# A helical minibinder on the strands of an RNA 2',3'-cyclic phosphodiesterase

The binder covers a stretch of β-strands and neighbouring loops on a bacterial RNA 2',3'-cyclic phosphodiesterase, a surface where basic side chains lie among hydrophobic patches. All structures and outcomes here come from prediction rather than measurement, and real binding may differ.

Target sequence: MKTVRAFLAVPVDEKIVAAAQLVQRELAQRLPEVHWVAPQTMHLTLKFFGAIPQEKCARIMALMPLLAPRLTAFDTSITGLGVFPSPRRATVFWLGMGNLAAFRRLHAATEDSLAAAGIDRDPRPYTPHLTLGRSKKPLDLSGGLLEKYRHISCEKTRAEKLVLFESRLQPQGAVHLPILSVALTGKGEI

Starting binder: MTLREELFQVAYEIAKENGVPPEEFYKLFAKFLSEIDFEDFDDAFSEEELYDFFNDFFEDYLK

Modelled complex:
């Protein structure tokens, strides 16, 4: 059975990437164990599908143009550094995004539309975030590093597209290939 | 299917696409699992995070 490794995301612009890279460089001085993500792979995941049959991927592609008119573009910005699962056992380092209400509306509408088409909801809480790096060993950051980066100044950017990506791993690293991009054209009601 | 079983299947396909024979893959995957103890990370890891951890590991392993 042929499968596609896929996820749906809001792409980030070069200013957001540049701000993220500055934080990566500063953190790398203190956190040598972290594997920092490449700038070309940075994105704001909305829904992760994993490895799905091509037939299911085609169904998602057909739904995206129908979904887009119900979704409103919005402004956002980087807020600050966060980690998963917790500061005492940090394994994923990320930057939070502002305008949480808009992200939550985007997430909810996306989940509702896909569920109506038979695509299971993600039961986990949705936290919009821009991944900076990952550590195989949990790190204890209770010494104040997160407080130092709680607020990061960055120009506003606009969330105005959804992109369905295919994820591939090549010898030089992960590559995210856009399969379909749709503009957010909604007026905020439907 | 469990999350570990799903990750194994995806990881196997990725390794196969990159020319890794099955016996080498099993050793590689066992090494990956020894570096990431899923039982210590209850509900902290999503499917996406585990996929990303494997990609990072495999990228390094190919060097």
């Amino acid at each position: 059975m042929k499968t596609v490794r896929a996820f749906l995301a809001v792409p980030v612009d070069e200013k957001i990437v540049a701000a993220a890279q500055l934080v990566q460089r500063e953190l790398a001085q203190r956190l040598p164990e972290v594997h920092w993500v490449a700038p070309q792979t940075m994105h704001l995941t909305l829904k992760f599908f994993g490895a799905i049959p091509q037939e299911k991927c085609a169904r998602i592609m057909a739904l995206m143009p129908l979904l887009a008119p119900r979704l409103t573009a919005f402004d956002t910005s980087i807020t600050g550094l966060g980690v998963f699962p917790s500061p005492r056992r940090a394994t994923v380092f990320w930057l939070g995004m502002g305008n949480l209400a808009a992200f939550r509306r985007l997430h909810a509408a996306t989940e509702d539309s896909l569920a109506a088409a038979g695509i299971d909801r993600d039961p986990r809480p949705y936290t919009p975030h821009l991944t900076l790096g990952r550590s195989k060993k949990p790190l204890d950051l209770s010494g104040g590093l997160l407080e130092k980066y709680r607020h990061i100044s960055c120009e506003k950017t606009r969330a105005e597209k959804l992109v369905l990506f295919e994820s591939r791993l090549q010898p030089q690293g992960a590559v995210h290939l856009p399969i379909l991009s749709v503009a957010l054209t909604g007026k905020g009601e439907i | 299917m469990t999350l570990r079983e799903e990750l194994f299947q995806v990881a196997y396909e990725i390794a196969k696409e990159n020319g890794v024979p099955p016996e080498e893959f099993y050793k590689l995957f066992a090494k990956f699992l020894s570096e990431i103890d899923f039982e210590d990370f209850d509900d902290a890891f999503s499917e996406e995070e585990l996929y990303d951890f494997f990609n990072d590991f495999f990228e390094d392993y190919l060097k």

The binder's helix 4 makes most of the starting contacts, while helix 1 lies beside the target's Arg5 and Leu169. Each round mutates the reference, the best binder so far, which stays in place unless a variant improves on it.

## Helix 4 and its flanking helices

Round 1 combines E35A, E49D and D52F and is predicted to be damaging. The mutations remove the salt bridges from binder Glu35 to target Lys136 and from binder Asp52 to target Arg134. That may matter, but the variant cannot be placed reliably, so the cause stays open.

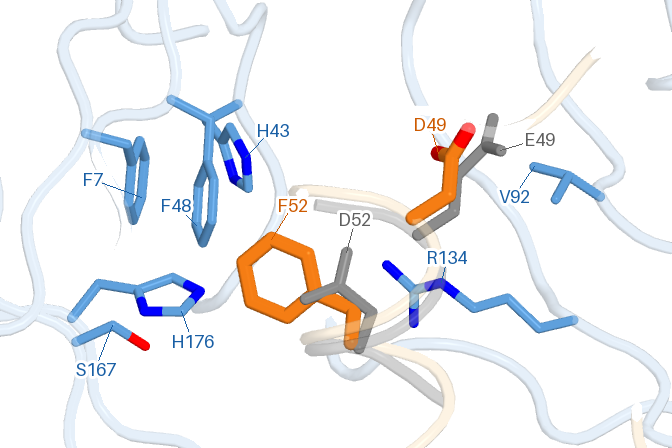
D52F and E49D near target Val92 and Arg134, with old side chains gray, new ones orange and target residues blue. Dashes in these pictures mark polar contacts in a single prediction; only those that persist from model to model count as bonds in the text.

In round 2, I14L, F41N and Y51Q are predicted to be damaging. Leu14 keeps target Leu169 but loses Arg5. Gln51 preserves the tyrosine's contacts with target Arg5 and Phe48, though not its hydrogen bond to Ser167. Position 41 has no lasting contact either way.

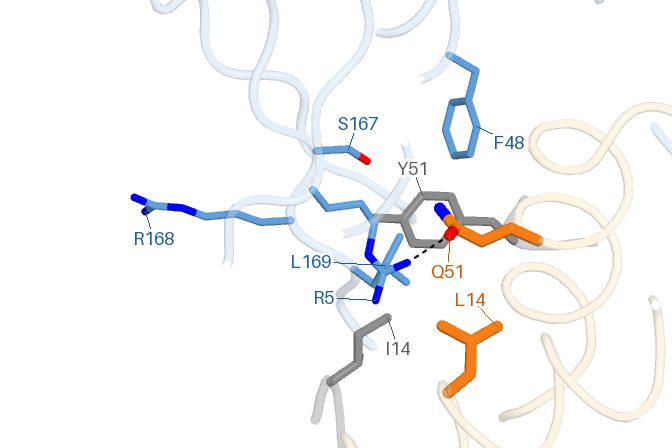
Y51Q and I14L with target Arg5, Phe48, Ser167 and Leu169.

Round 3 brings F8Y, F45P and E47A, predicted to be tolerated. Position 8 stays clear of the target, and Pro45, in the loop before helix 4, trades target Thr91 for Phe84. Ala47 still rests against target Phe48, suggesting that this contact needs no carboxylate.

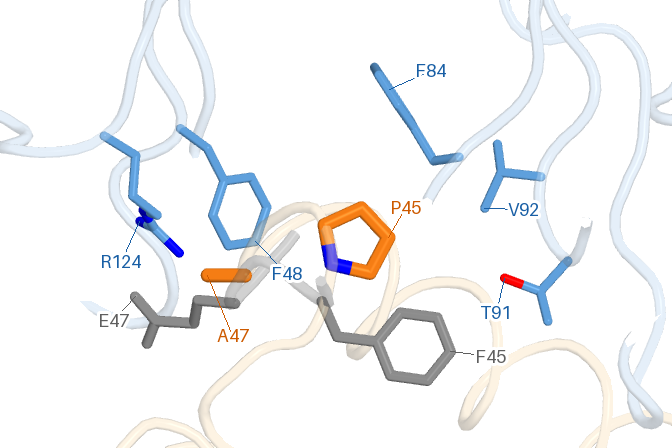
F45P and E47A near target Phe48, Phe84 and Thr91.

V10R, I36A and F58E, in round 4, are predicted to be severely damaging. No reliable complex emerges. Binder Ile36 lay against target Lys136 and binder Phe58 against Leu169, so lost hydrophobic packing is plausible, as is repulsion between the new Arg10 and target Arg5.

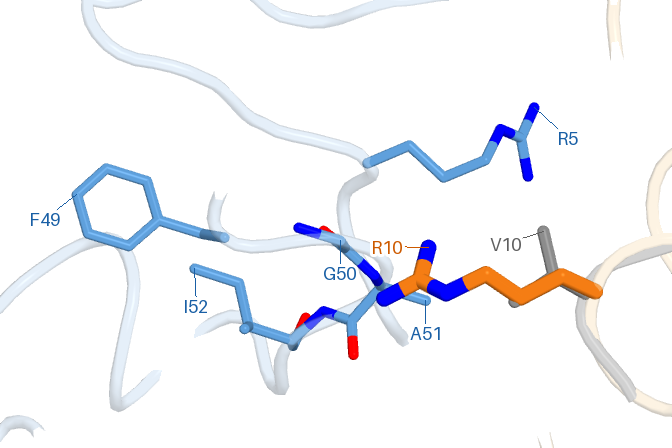
V10R, laid onto the earlier design's pose, near target Arg5, Gly50 and Ala51.

## Helix 3 and the loop that follows

Round 5, with D42E and A44Y in helix 3, is predicted to be damaging. Binder Asp42 had no stable partner and Ala44 only grazed target Pro85. The variant's placement is uncertain, and those sparse contacts do not explain why.

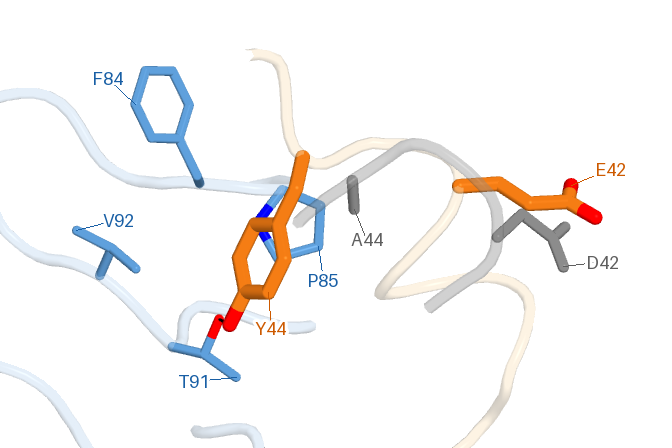
A44Y and D42E near target Phe84 and Pro85.

The prediction for round 6, F41L and F45Y, is that both together are tolerated. Leu41 stays off the target. Tyr45 keeps the packing on target Thr91 and adds a hydrogen bond to it and contact with Pro85, without net benefit.

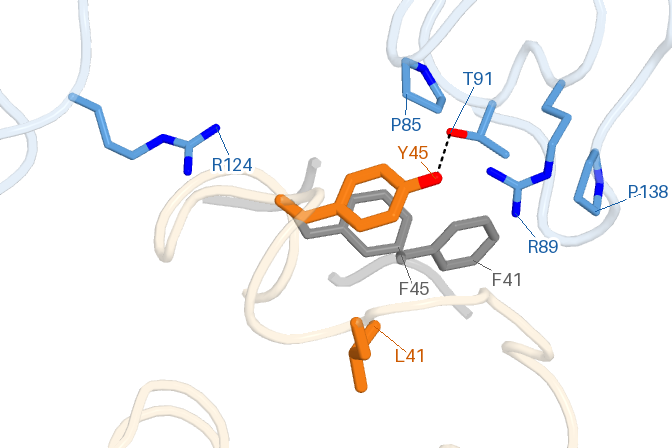
F45Y and F41L near target Pro85, Arg89 and Thr91.

Round 7 pairs F45P with E49D and is predicted to be tolerated. Pro45 leaves target Thr91 for Val92 and makes a backbone hydrogen bond to Arg124. Asp49 settles against Val92, which the glutamate only brushed.

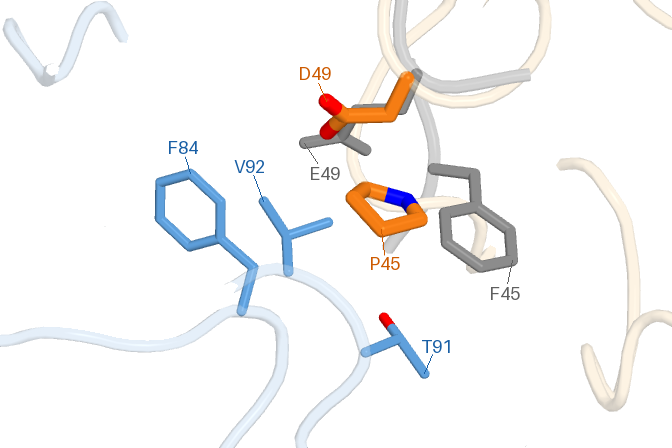
F45P and E49D with target Phe84, Thr91 and Val92.

## Along helix 4

A44M, E59Y and D60S make up round 8, predicted to be tolerated. Met44 reaches target Phe84 and Pro85, while Ser60 has no regular partner. Tyr59 exchanges target Gly173 for Gln170, Pro171 and a hydrogen bond to the Leu169 backbone. The binder shifts and helix 1 loses contacts with target Arg5, perhaps cancelling the gains.

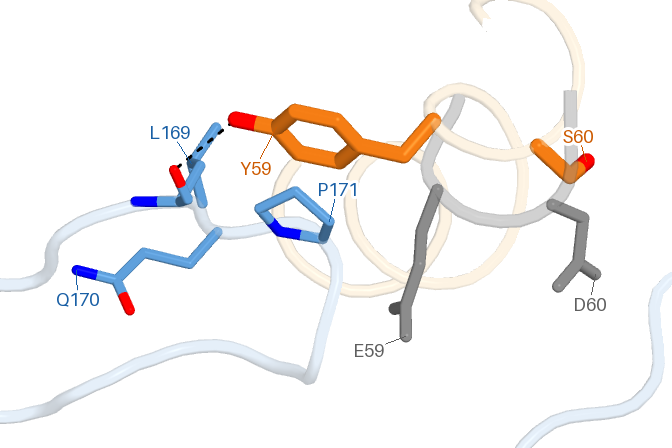
E59Y and D60S near target Leu169, Gln170 and Pro171, with the old binder laid onto the new pose.

In round 9, E47V, E49R and Y51W are predicted to be tolerated. Val47 eases away from target Phe48, and Arg49 lies against Phe84. Trp51 gives up the tyrosine's hydrogen bonds but spreads over target Arg5, Phe48, Gly50 and Ala51, so the broader ring may compensate.

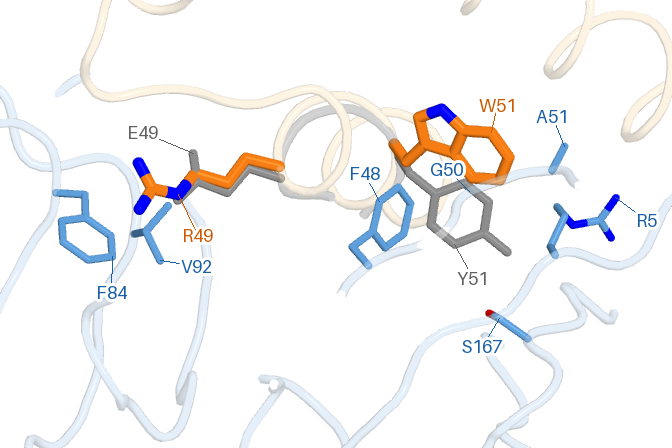
Y51W and E49R with target Arg5, Phe48, Gly50, Ala51 and Phe84.

Round 10 introduces E17P and E49I, a pair predicted to be tolerated. Ile49 packs against target Phe84. Pro17 forfeits the salt bridge to target Arg5, and binder Ile14 loses its contacts, suggesting that this end of helix 1 is not decisive.

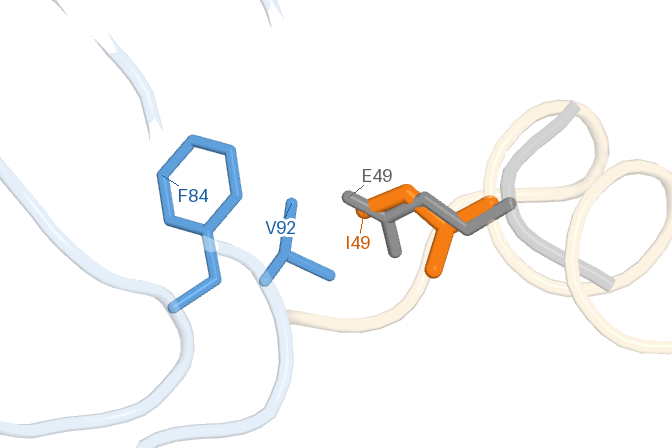
E49I beside target Phe84 and Val92.

For round 11, E48W, Y51D and E59I are predicted to be damaging. No dependable arrangement is found. Binder Glu48 hydrogen-bonded to target Thr45, and both it and Tyr51 covered target Phe48. A bulky indole and a short acid probably suit those neighbouring spots poorly.

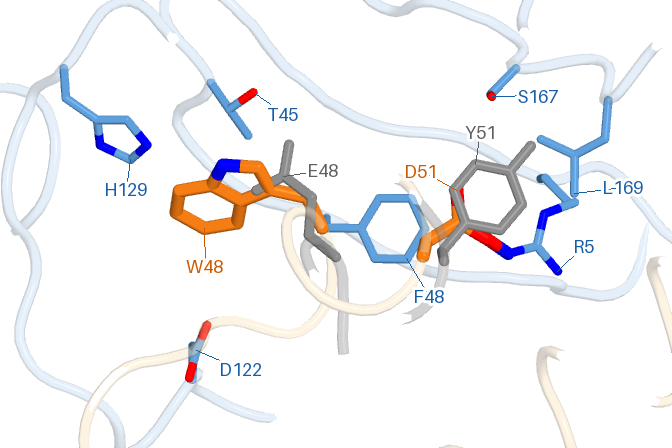
E48W and Y51D near target Arg5, Thr45 and Phe48.

Round 12, comprising S46A, E48D and Y51F, is predicted to be damaging. Ala46 loses target Arg124, while Asp48 keeps the hydrogen bond to Thr45 but packs less. Without a hydroxyl, Phe51 loses target Arg5 and Ser167 and retains only Phe48. The binder shifts, hinting that even conservative changes here can disturb its seating.

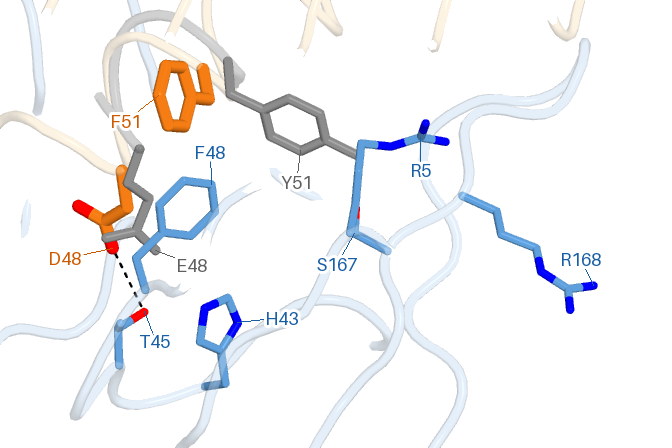
Y51F and E48D with target Arg5, Thr45, Phe48 and Ser167.

## The Leu169 loop and the Arg134 strand

Round 13 combines L3R, E35A and E59L and is predicted to be advantageous. Glu59 touched only target Gly173, whereas Leu59 also covers Leu169 and Pro171, a natural setting for an aliphatic side chain. That is a plausible source of the gain, since Ala35 surrenders the salt bridge to target Lys136 and Arg3 approaches the like-charged target Arg124. All three mutations enter the reference.

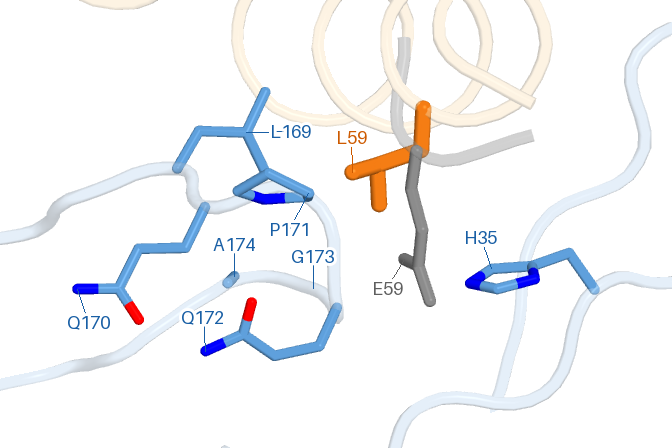
E59L against target Leu169, Pro171 and Gly173.

E13L, N18Q and D52F, in round 14, are predicted to be strongly damaging. Leu13 makes only glancing contacts, and Gln18 loses the hydrogen bond to the target's Leu169 backbone. Phe52 replaces the salt bridge to target Arg134 with packing on Arg134 and His176. The binder moves and its Ile14 disengages, but no single mutation can be blamed.

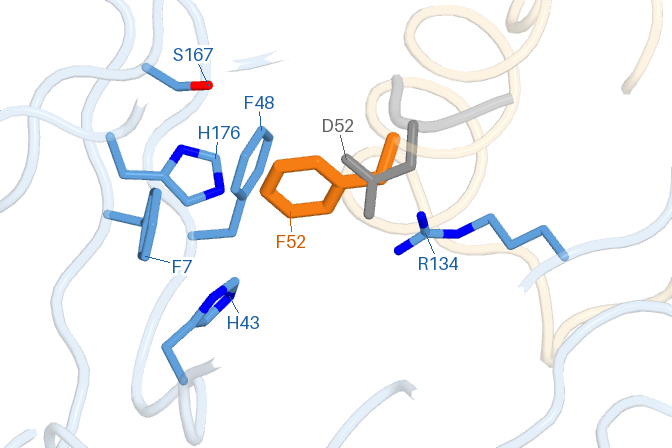
D52F near target Arg134, Ser167 and His176.

Round 15 tests D42E, S46E and Y51M, predicted to be severely damaging. The complex becomes too uncertain to read. Positions 42 and 46 only skimmed target Arg124, so suspicion falls on Met51, which lacks the ring and hydroxyl that engaged target Arg5, Phe48 and Ser167.

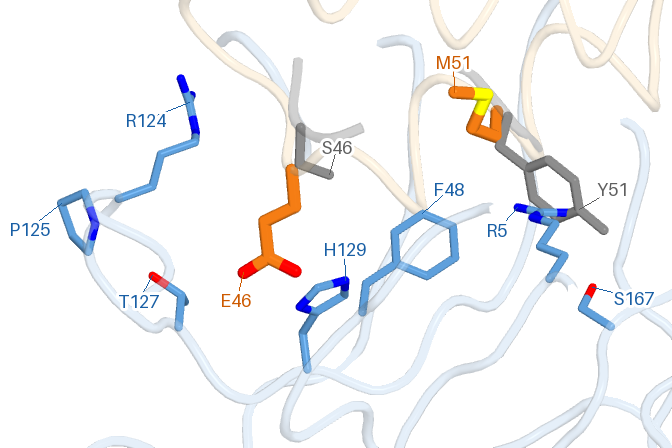
Y51M and S46E near target Arg5, Phe48, Arg124 and Ser167.

In round 16, I14L, D42E and E47A are predicted to be advantageous. The mutated residues keep their old partners: target Arg5 and Leu169 for Leu14, marginally Arg124 for Glu42, and Phe48 for Ala47. Binder Val10 now packs on target Arg5 and Gly50, although binder Asn18 and Tyr51 each lose a hydrogen bond. The contacts offer no clear explanation, and all three mutations are carried forward.

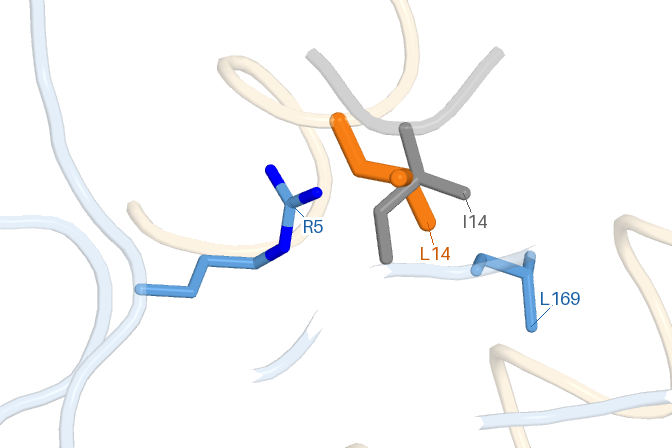
I14L beside target Arg5 and Leu169.

Round 17, with R3H, E13R and L59Y, is predicted to be very damaging. His3 hydrogen-bonds to target Arg124, but Arg13 loses the glutamate's hold on target Thr3 and Ala51. Tyr59 keeps target Pro171 while exchanging Leu169 for Gln170. The binder shifts and its Val10 lifts away. Since Tyr59 was tolerated in round 8, the helix 1 mutations may contribute.

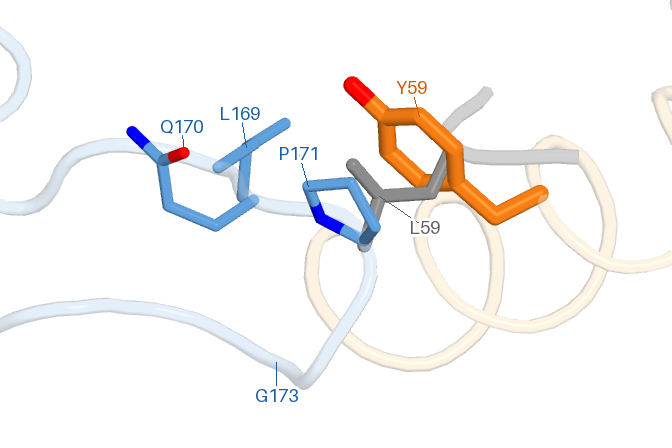
L59Y near target Leu169, Gln170 and Pro171.

Round 18 pairs D52F with F53L and is predicted to be advantageous. Phe52 gives up the salt bridge but packs against target Arg134, Ser167, Ala174 and His176. Leu53 keeps the phenylalanine's contacts with target Thr91, Val92 and Arg134. D52F appeared in two damaging sets, so the smaller neighbour may give its ring room, though neither mutation was tested alone. Both are kept.

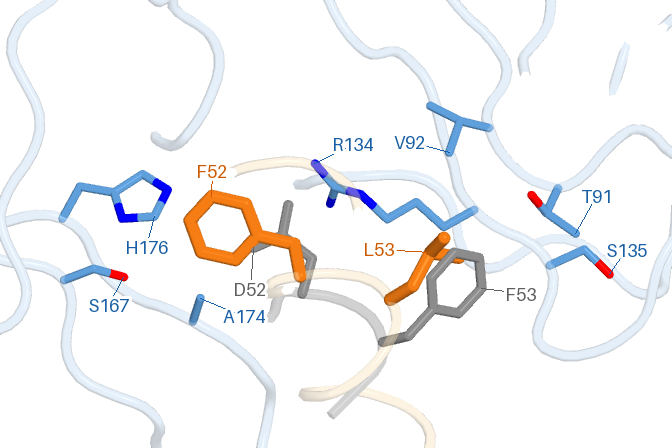
F53L and D52F with target Thr91, Val92, Arg134, Ala174 and His176.

## The whole interface

The round 18 design is the best overall, predicted to be far better than the start and to form a well-defined interface. It carries L3R, I14L, E35A, D42E, E47A, D52F, F53L and E59L.

Final binder: MTRREELFQVAYELAKENGVPPEEFYKLFAKFLSAIDFEDFEDAFSAEELYFLFNDFFLDYLK

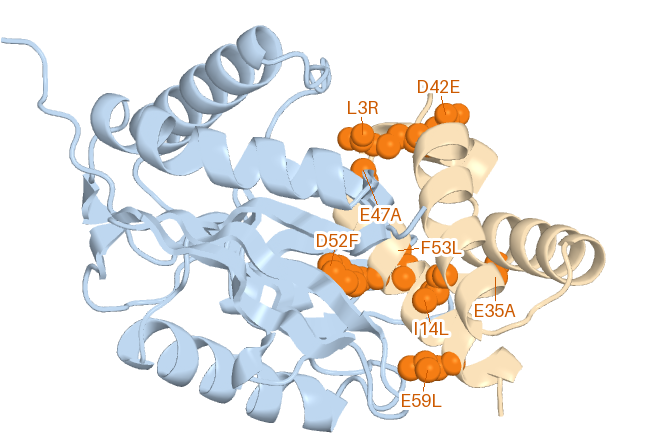
The final complex, with the target pale blue, the binder pale orange and side chains that differ from the start as orange spheres.

The predictions favor an interface carried by helix 4. Binder position 48 suits a glutamate that hydrogen-bonds to target His43 and Thr45. Position 51 suits a large ring with a polar group, tyrosine or tryptophan, over target Arg5 and Phe48. Phe52 together with Leu53 covers the region around target Arg134, and leucine at 59 fits against Leu169 and Pro171.

Around this core, binder Val10 packs on target Arg5, Gly50 and Ala51, and acidic residues meet the target's basic ones: binder Glu6 with Arg124, Glu17 with Arg5, Asp37 with Arg89, Glu49 with Arg134 and Asp60 with Lys136. Binder positions 45, 47 and 49 accept varied side chains.

The predictions argue against replacing Glu48, removing the ring or polar group at 51, putting arginine at 10 or 13, and using Phe52 beside Phe53. Each warning comes from mutations made in combination, so none is established for a single residue.